# Editing a nanobody against a three-helix bundle protein

Our target is a three-helix bundle dimerization domain-containing protein from Mycobacteriales: MPTIGEEALIDEVHQRLAQKYAHVSPSEVSAAVDAALMNFERSSIRDFVPLLVERRASAQLAKGGAAPAVASEPAVT

Our starting binder is this nanobody: QVQLQESGGGLVQPGGSLRLSCSASGSTLSIYAMGWYRQALGKQRELVANIDDDGISFYIDSVKGRFTISRDNAKNMVYLQMNSLKPEDTAVYFCNALFLEDDDEDEEYEYWGQGTQVTVSS

Folding the sequences together gives this model.
């Protein structure tokens, strides 16, 4: 469970990434941040978690390869 | 044995600049992230900035635009360039580092330096 200070910093990560990726829905940004947090959920040392979460979530959003399929064409190879 | 050694602290006038350095030695483990915290007299320790091994950085709002964190991965060094210093920046500045063991992703170690005093006063 994150500490109170960690939660506030993670909220800042959400806000920054939502602004940086304004073309991505807020739910997709939140999903990327949550997935990054899960990657560090077993870490006992939490002092770097907000940094590492932002790094991981930003990389995931920037790649776009994991982006949801767009409902415009049914065929996928 | 891992040792973190800070340098560059001192007394400076408001509006001045200082550059803090921190070296990490004594380990073959990879340094995943490094950072700077500060503790003013009578206050709790607070994050100032950290930086990962790819150079991605995180700053608290009160230092954005004035402080710049950087690192040299080859030398295991982290730096904090502090510009436009204010009396409110007076504190002991601590370097920390996060190490990960390659064969156990759950095994992480955090080390702290002894601190270096920064005093901003006329």
């Amino acid at each position: 469970m994150p500490t109170i200070g960690e939660e506030a910093l993670i909220d800042e990560v959400h806000q920054r990434l939502a602004q940086k990726y304004a073309h991505v829905s807020p739910s997709e940004v939140s999903a990327a941040v949550d997935a990054a947090l899960m990657n560090f959920e077993r870490s006992s040392i939490r002092d770097f978690v907000p940094l590492l979460v932002e790094r991981r979530a930003s990389a995931q959003l920037a790649k776009g390869g994991a982006a949801p399929a767009v409902a415009s064409e049914p065929a996928v190879t | 044995q891992v040792q973190l050694q800070e340098s560059g602290g001192g007394l400076v006038q408001p509006g001045g600049s200082l550059r803090l350095s921190c070296s990490a030695s004594g380990s073959t483990l990879s340094i995943y992230a490094m950072g700077w915290y500060r503790q003013a007299l009578g206050k709790q320790r607070e994050l100032v900035a950290n930086i990962d091994d790819d150079g991605i950085s995180f700053y608290i709002d009160s230092v954005k635009g004035r402080f710049t964190i950087s690192r040299d991965n080859a030398k295991n060094m982290v730096y904090l360039q502090m510009n436009s210093l204010k009396p409110e920046d007076t504190a002991v500045y601590f370097c920390n580092a996060l190490f990960l063991e390659d064969d156990d992703e759950d095994e992480e170690y955090e080390y702290w330096g002894q601190g270096t005093q920064v005093t901003v006063s006329s």

The site combines target helices with a loop carrying I45, D47 and F48. The helices supply the nonpolar L9, V13, P50, L51 and L52, along with charged residues such as E12, R16 and R55. The nanobody meets this surface with its three binding loops, CDR1 to CDR3, and part of its framework. Numbering is sequential along each chain and follows no antibody scheme.

All the structures and binding changes here are a model's predictions, not experimental observations. Each variant edits the binder and is compared with the current lead, the best design so far.

1. We begin with G35W and D54Y. G35 in CDR1 only grazes target F48, while D54 in CDR2 forms a salt bridge with target R55. The variant is a poorer predicted binder, so the starting design stays. The model cannot place it reliably on the target. Crowding by tryptophan or the missing charge pair could be responsible.

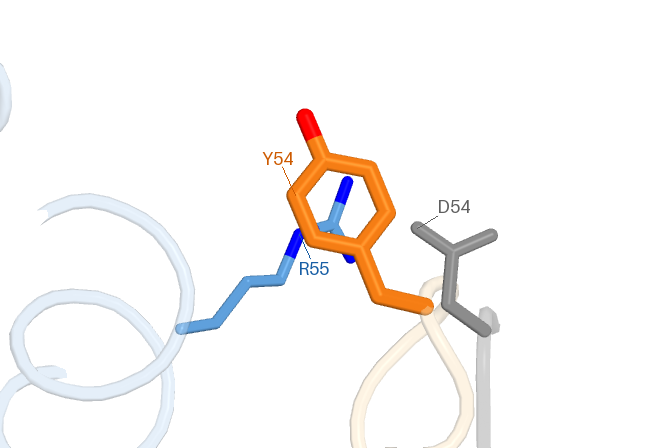
D54Y beside target R55, overlaid on the earlier pose, with the old side chain gray, the new one orange and the target residue blue. Only one of the repeated predictions is pictured each time, with dashes for its possible hydrogen bonds; the description keeps to bonds found in a majority of the models.

2. Next come M34F in CDR1 and D53Y in CDR2. M34 has marginal contact with target F48, and D53 is another salt-bridge partner of target R55. The pair is predicted to be neutral and is not kept. F34 remains marginal and Y53 finds no lasting partner. This bridge seems dispensable, perhaps because binder D52 and D54 can still satisfy the arginine.

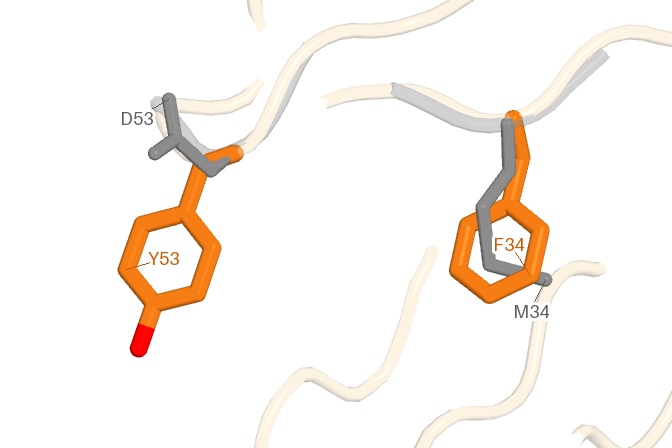
D53Y and M34F, with the old binder laid onto the new pose.

3. Now take Y32L and N50R. Y32 in CDR1 rests against target L52 and R55. N50 in CDR2 hydrogen-bonds to the backbone of target D47 and touches target F48 and L51. The calculation disfavors the pair, and we drop it. No dependable pose emerges. A long, charged arginine may fit badly in the asparagine's place, though losing the tyrosine ring could also matter.

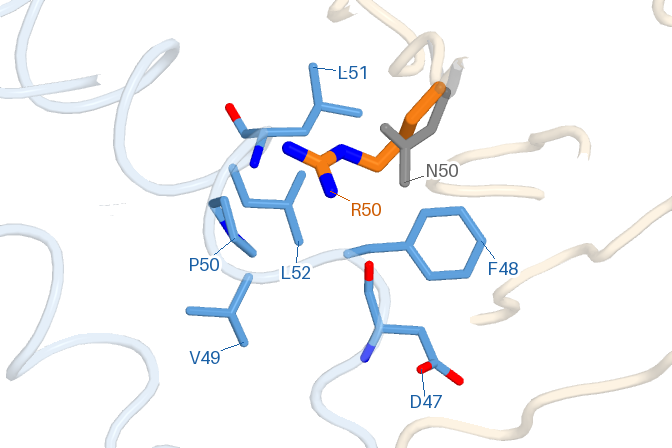
N50R on the earlier pose, with target residues D47 through L52.

4. This variant combines I56N in CDR2 with Y109T in CDR3. I56 lies against target R55, and Y109 just brushes target I45. The result is a predicted gain, and this becomes the current lead. N56 only skims target L51 and R55, while T109 stays peripheral. A polar residue may suit the arginine's surroundings better, but no new bond explains the gain.

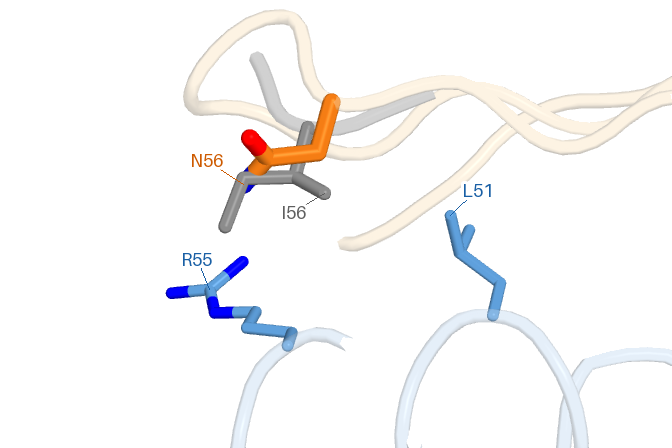
I56N with target L51 and R55.

5. M34W and S57A alter CDR1 and CDR2 residues that scarcely reach target F48 and L51, respectively. The modelled interface deteriorates, and neither edit is kept. Both new residues remain marginal, but contacts shift elsewhere. Binder Y32 gains a backbone hydrogen bond, D52 and D53 lose their bridges to target R55, and D52 approaches the like-charged target E54. The cost may therefore be indirect.

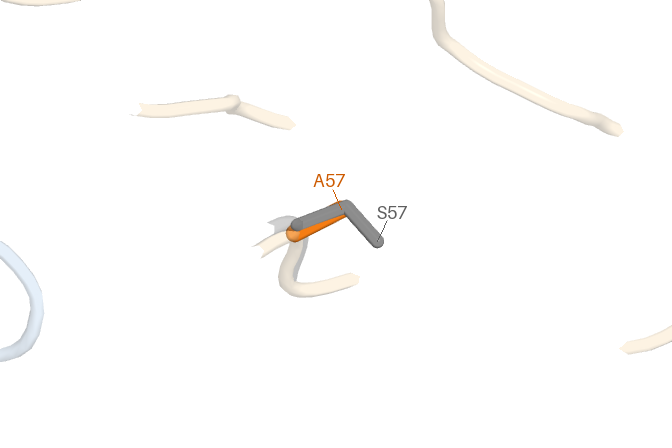
S57A, with the old binder superimposed on the new pose.

6. We turn to A33W in CDR1 and L98Y in CDR3. Both original residues sit against target F48, and L98 also meets target I45. There is a large predicted loss, and the current lead stands. The variant has no convincing placement. Plausibly, the space around the target's phenylalanine cannot take two added aromatic side chains.

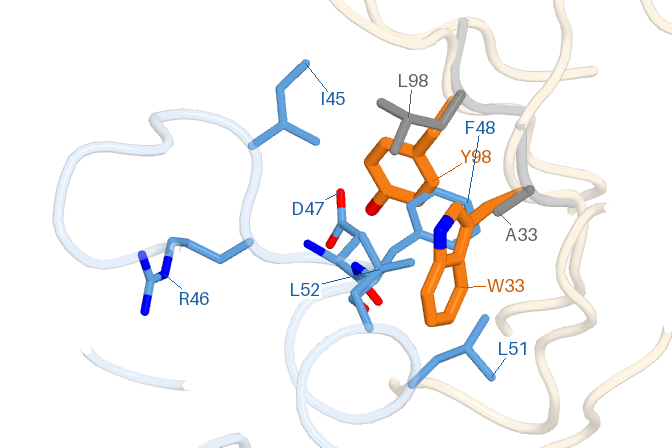
A33W and L98Y on the earlier pose, with target I45, D47, F48, L51 and L52.

7. G35D and F58K each introduce a charge. G35 lies at the margin of target F48, while F58 in CDR2 covers target L9, V13, R16, P50 and L51. This is a far poorer predicted binder, and we discard it. Its pose is uncertain. Pressing charges against mostly nonpolar surfaces strips them of water, a likely penalty at either position.

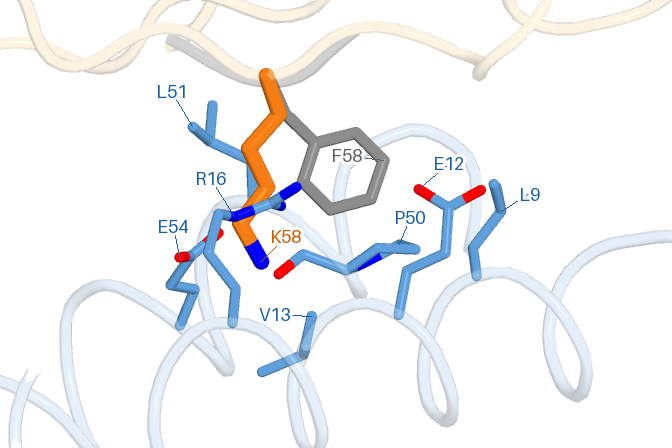
F58K on the earlier pose, among target L9, E12, V13, R16, P50 and L51.

8. Consider Y32K with E110I. Y32 contacts target L52 and R55, and E110 in CDR3 touches target I45 and the similarly charged D47. The combination is predicted to be deleterious and is set aside. I110 keeps those contacts, removes the repulsion and adds target F48, but K32 hardly reaches target L52. Losing the tyrosine's packing probably outweighs any benefit at 110.

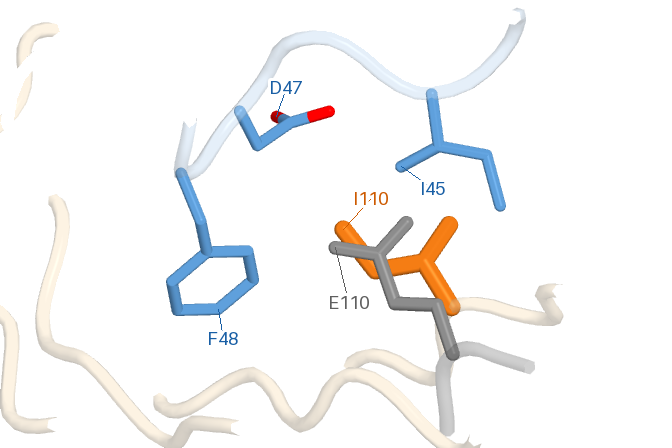
E110I with target I45, D47 and F48.

9. Here F58L accompanies E107R. F58 occupies the patch around target L9, V13 and P50, whereas E107 in CDR3 has no persistent partner. The variant is disfavored by the calculation, leaving the current lead unchanged. The model settles on no reliable arrangement, so contacts cannot explain this result.

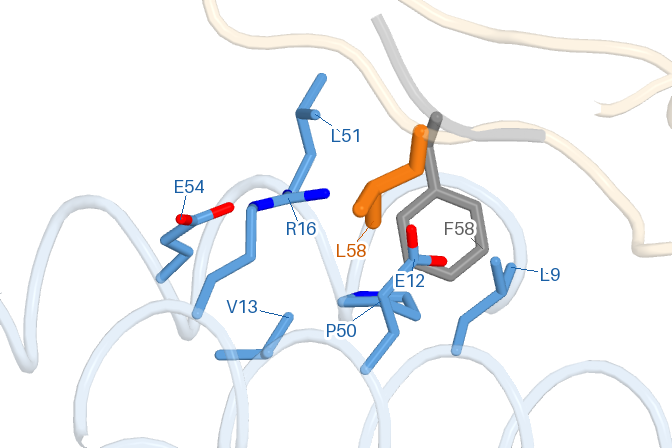
F58L with target L9, E12, V13, R16, P50, L51 and E54.

10. The next pair is D52L and E105P. D52 in CDR2 lies against target R55 and forms a salt bridge with it, while E105 in CDR3 makes no stable contact. We get a predicted loss and keep neither. Without a trustworthy pose, the missing charge pair and a proline-constrained loop are both possible causes.

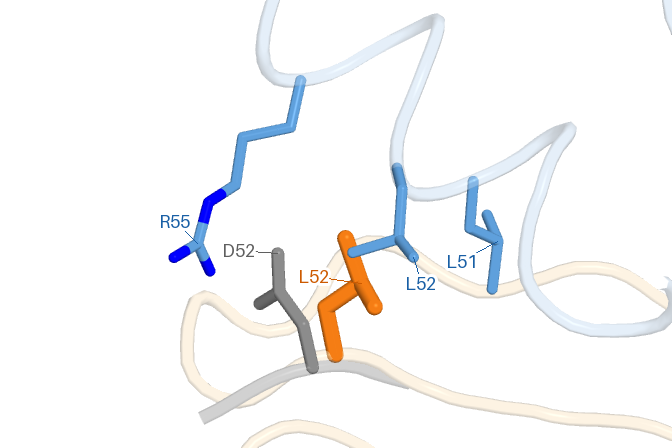
D52L with target L51, L52 and R55.

11. Now F58L is paired with A33G. A33 touches target F48, and F58 covers the largely nonpolar helical patch. This is a far better predicted binder and becomes the current lead. L58 contacts target L9, E12, V13, P50 and L51. G33 has little contact with target F48, but neighboring Y32 now meets that ring and hydrogen-bonds to the backbone of target L51 and L52. Like-charge encounters involving binder D61 and K64 also disappear. Since F58L was also in variant 9, its context appears to matter. Removing the alanine's methyl group may let Y32 settle closer, although A33G is not tested alone.

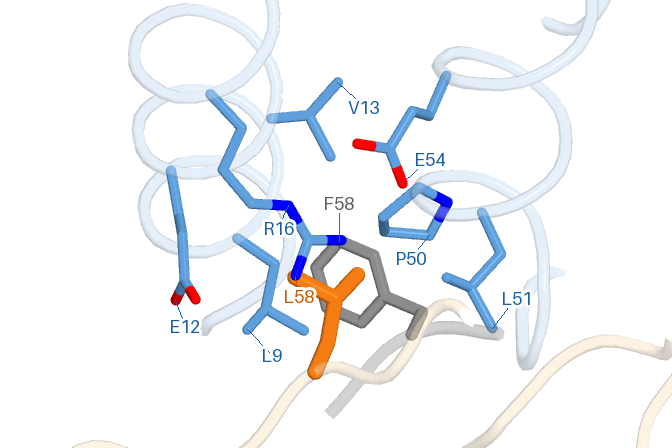
F58L amid target L9, E12, V13, R16, P50, L51 and E54.

12. N50S and D52F both fall in CDR2. N50 bonds to the backbone of target D47, and D52 pairs with target R55. The modelled interface deteriorates sharply, and we retain the current lead. S50 touches only target F48, while F52 spreads over target F48, L51, L52 and R55. Binder N56 gains hydrogen bonds, but Y32 loses its recently acquired contacts. The added packing apparently cannot replace the lost backbone bonds and salt bridge.

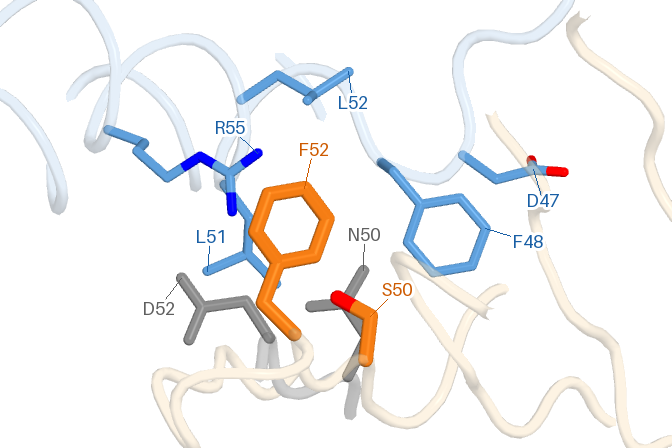
D52F and N50S with target D47, F48, L51, L52 and R55.

13. L58I and L98R replace two leucines, the first on the target's helical patch and the second against target I45 and F48. The pair is strongly disfavored by the calculation and goes no further. No clear pose is found. Arginine may be poorly tolerated against nonpolar side chains, and isoleucine's branching near the backbone could disturb the fit at 58.

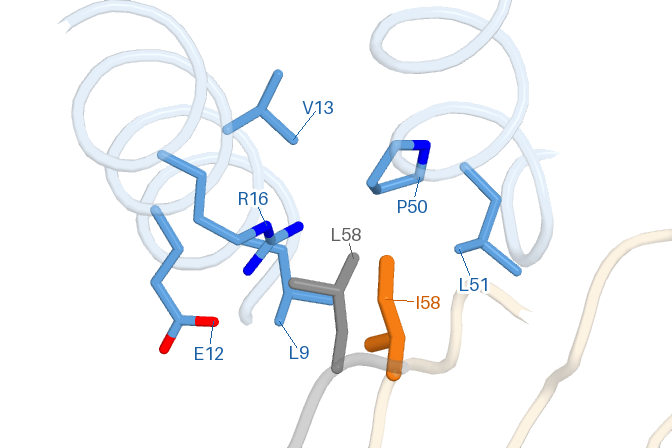
L58I with target L9, E12, V13, R16, P50 and L51.

14. We move to I51P and E110Q. Binder I51 in CDR2 lightly touches target F48 and L51, and E110 lies against target I45 and D47. The predicted loss is large, so both edits are dropped. The model gives no secure placement. Glutamine is a modest change, so I suspect the proline, which removes a backbone hydrogen-bond donor directly beside binder N50, but the edits are not separated.

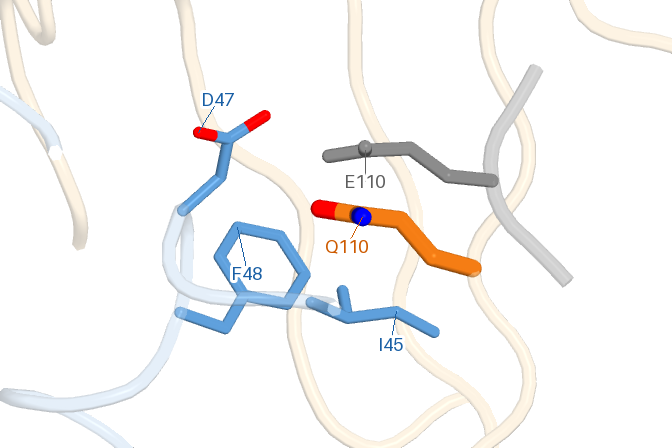
E110Q with target I45, D47 and F48.

15. Take Y32S with D52M. Y32 contacts target F48, L52 and R55 and bonds to the target backbone, while D52 bridges to target R55. The edits are predicted to be strongly deleterious and are not adopted. S32 holds no lasting contact, though M52 meets target L51 and L52. Binder E108 gains hydrogen bonds, but Y37 loses its bond to target D47 and D54 its bridge to target R55. Serine is probably too short to do the tyrosine's job, and the lost acid may add to the cost.

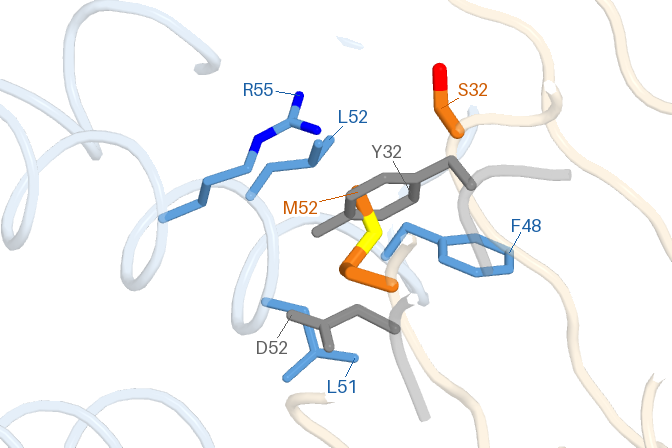
Y32S and D52M with target F48, L51, L52 and R55.

16. E107R and E108M replace adjacent CDR3 acids. In the current lead, E107 has no steady partner and E108 only grazes target I45 and L52. The modelled interface improves, and both edits are carried forward. M108 nestles against those two nonpolar residues, while R107 remains unengaged. Target R55 exchanges binder D53 and D54 for D103 as its salt-bridge partner. Methionine's packing is a plausible cause, though the loop's altered charge may contribute.

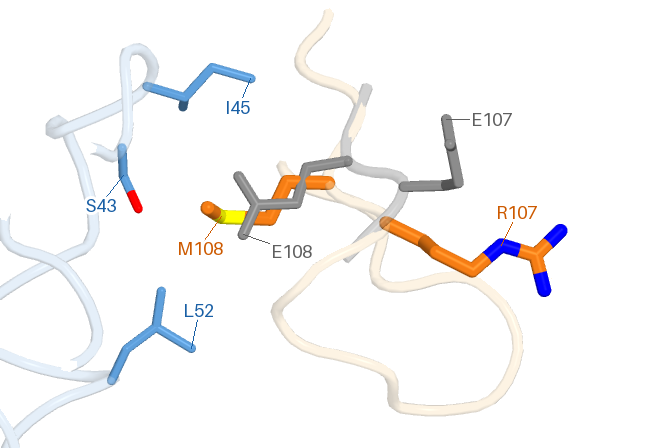
E108M and E107R with target S43, I45 and L52.

17. Here N50R comes with E105A. N50 holds the backbone of target D47. E105 by now hydrogen-bonds to target N39, touches target F40 and bridges to target R56. The variant is a much poorer predicted binder, and the current lead stays. It cannot be placed with confidence. A second loss involving N50R suggests that arginine fits badly there, but alanine also removes the side chain behind E105's contacts.

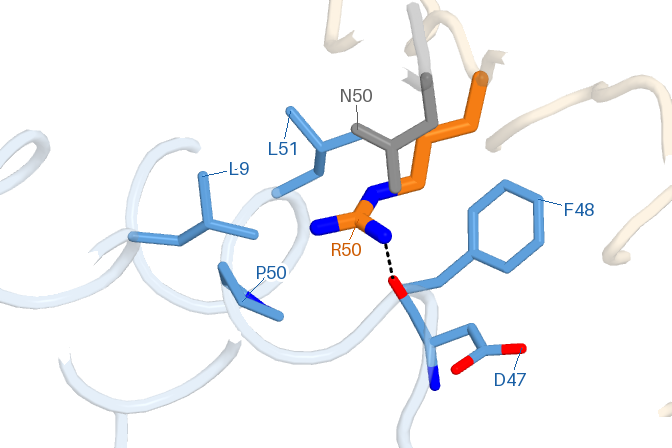
N50R on the earlier pose, with target L9, D47, F48, P50 and L51.

The best design overall is variant 16, carrying A33G, I56N, F58L, E107R, E108M and Y109T. It is a far better predicted binder than the start, and its interface is modelled with confidence.

Its sequence is: QVQLQESGGGLVQPGGSLRLSCSASGSTLSIYGMGWYRQALGKQRELVANIDDDGNSLYIDSVKGRFTISRDNAKNMVYLQMNSLKPEDTAVYFCNALFLEDDDEDRMTEYWGQGTQVTVSS

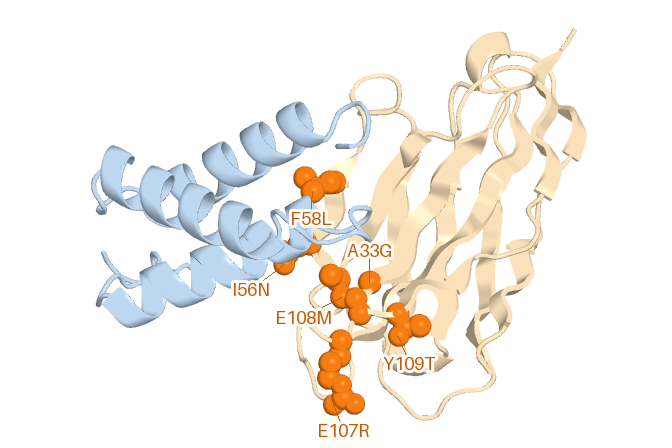
The final complex, with the target pale blue, the binder pale orange and side chains that differ from the start as orange spheres.

So what does this target want? The predictions favor closely fitted nonpolar contacts: leucine at binder position 58 on the patch around target L9, V13 and P50, leucine at 98 against target F48, and methionine at 108 against target I45 and L52. They also favor hydrogen bonds to the target backbone from asparagine at 50 and tyrosine at 32, with glycine at 33 perhaps making room.

Around that core, the favored design supplies polar partners. Binder Y37 bonds to target D47, K64 pairs with target E12, and the acids D103 and E105 meet target R55 and R56. Which acid serves R55 can vary.

The predictions argue against bulky residues at binder positions 33 and 35, charges at 35, 50, 58 and 98, proline at 51, and giving up Y32, N50 or D52. These preferences are inferred from paired edits, so apply them in context: F58L and E107R give a predicted loss together on an earlier lead, yet both belong to the design the calculation favors most.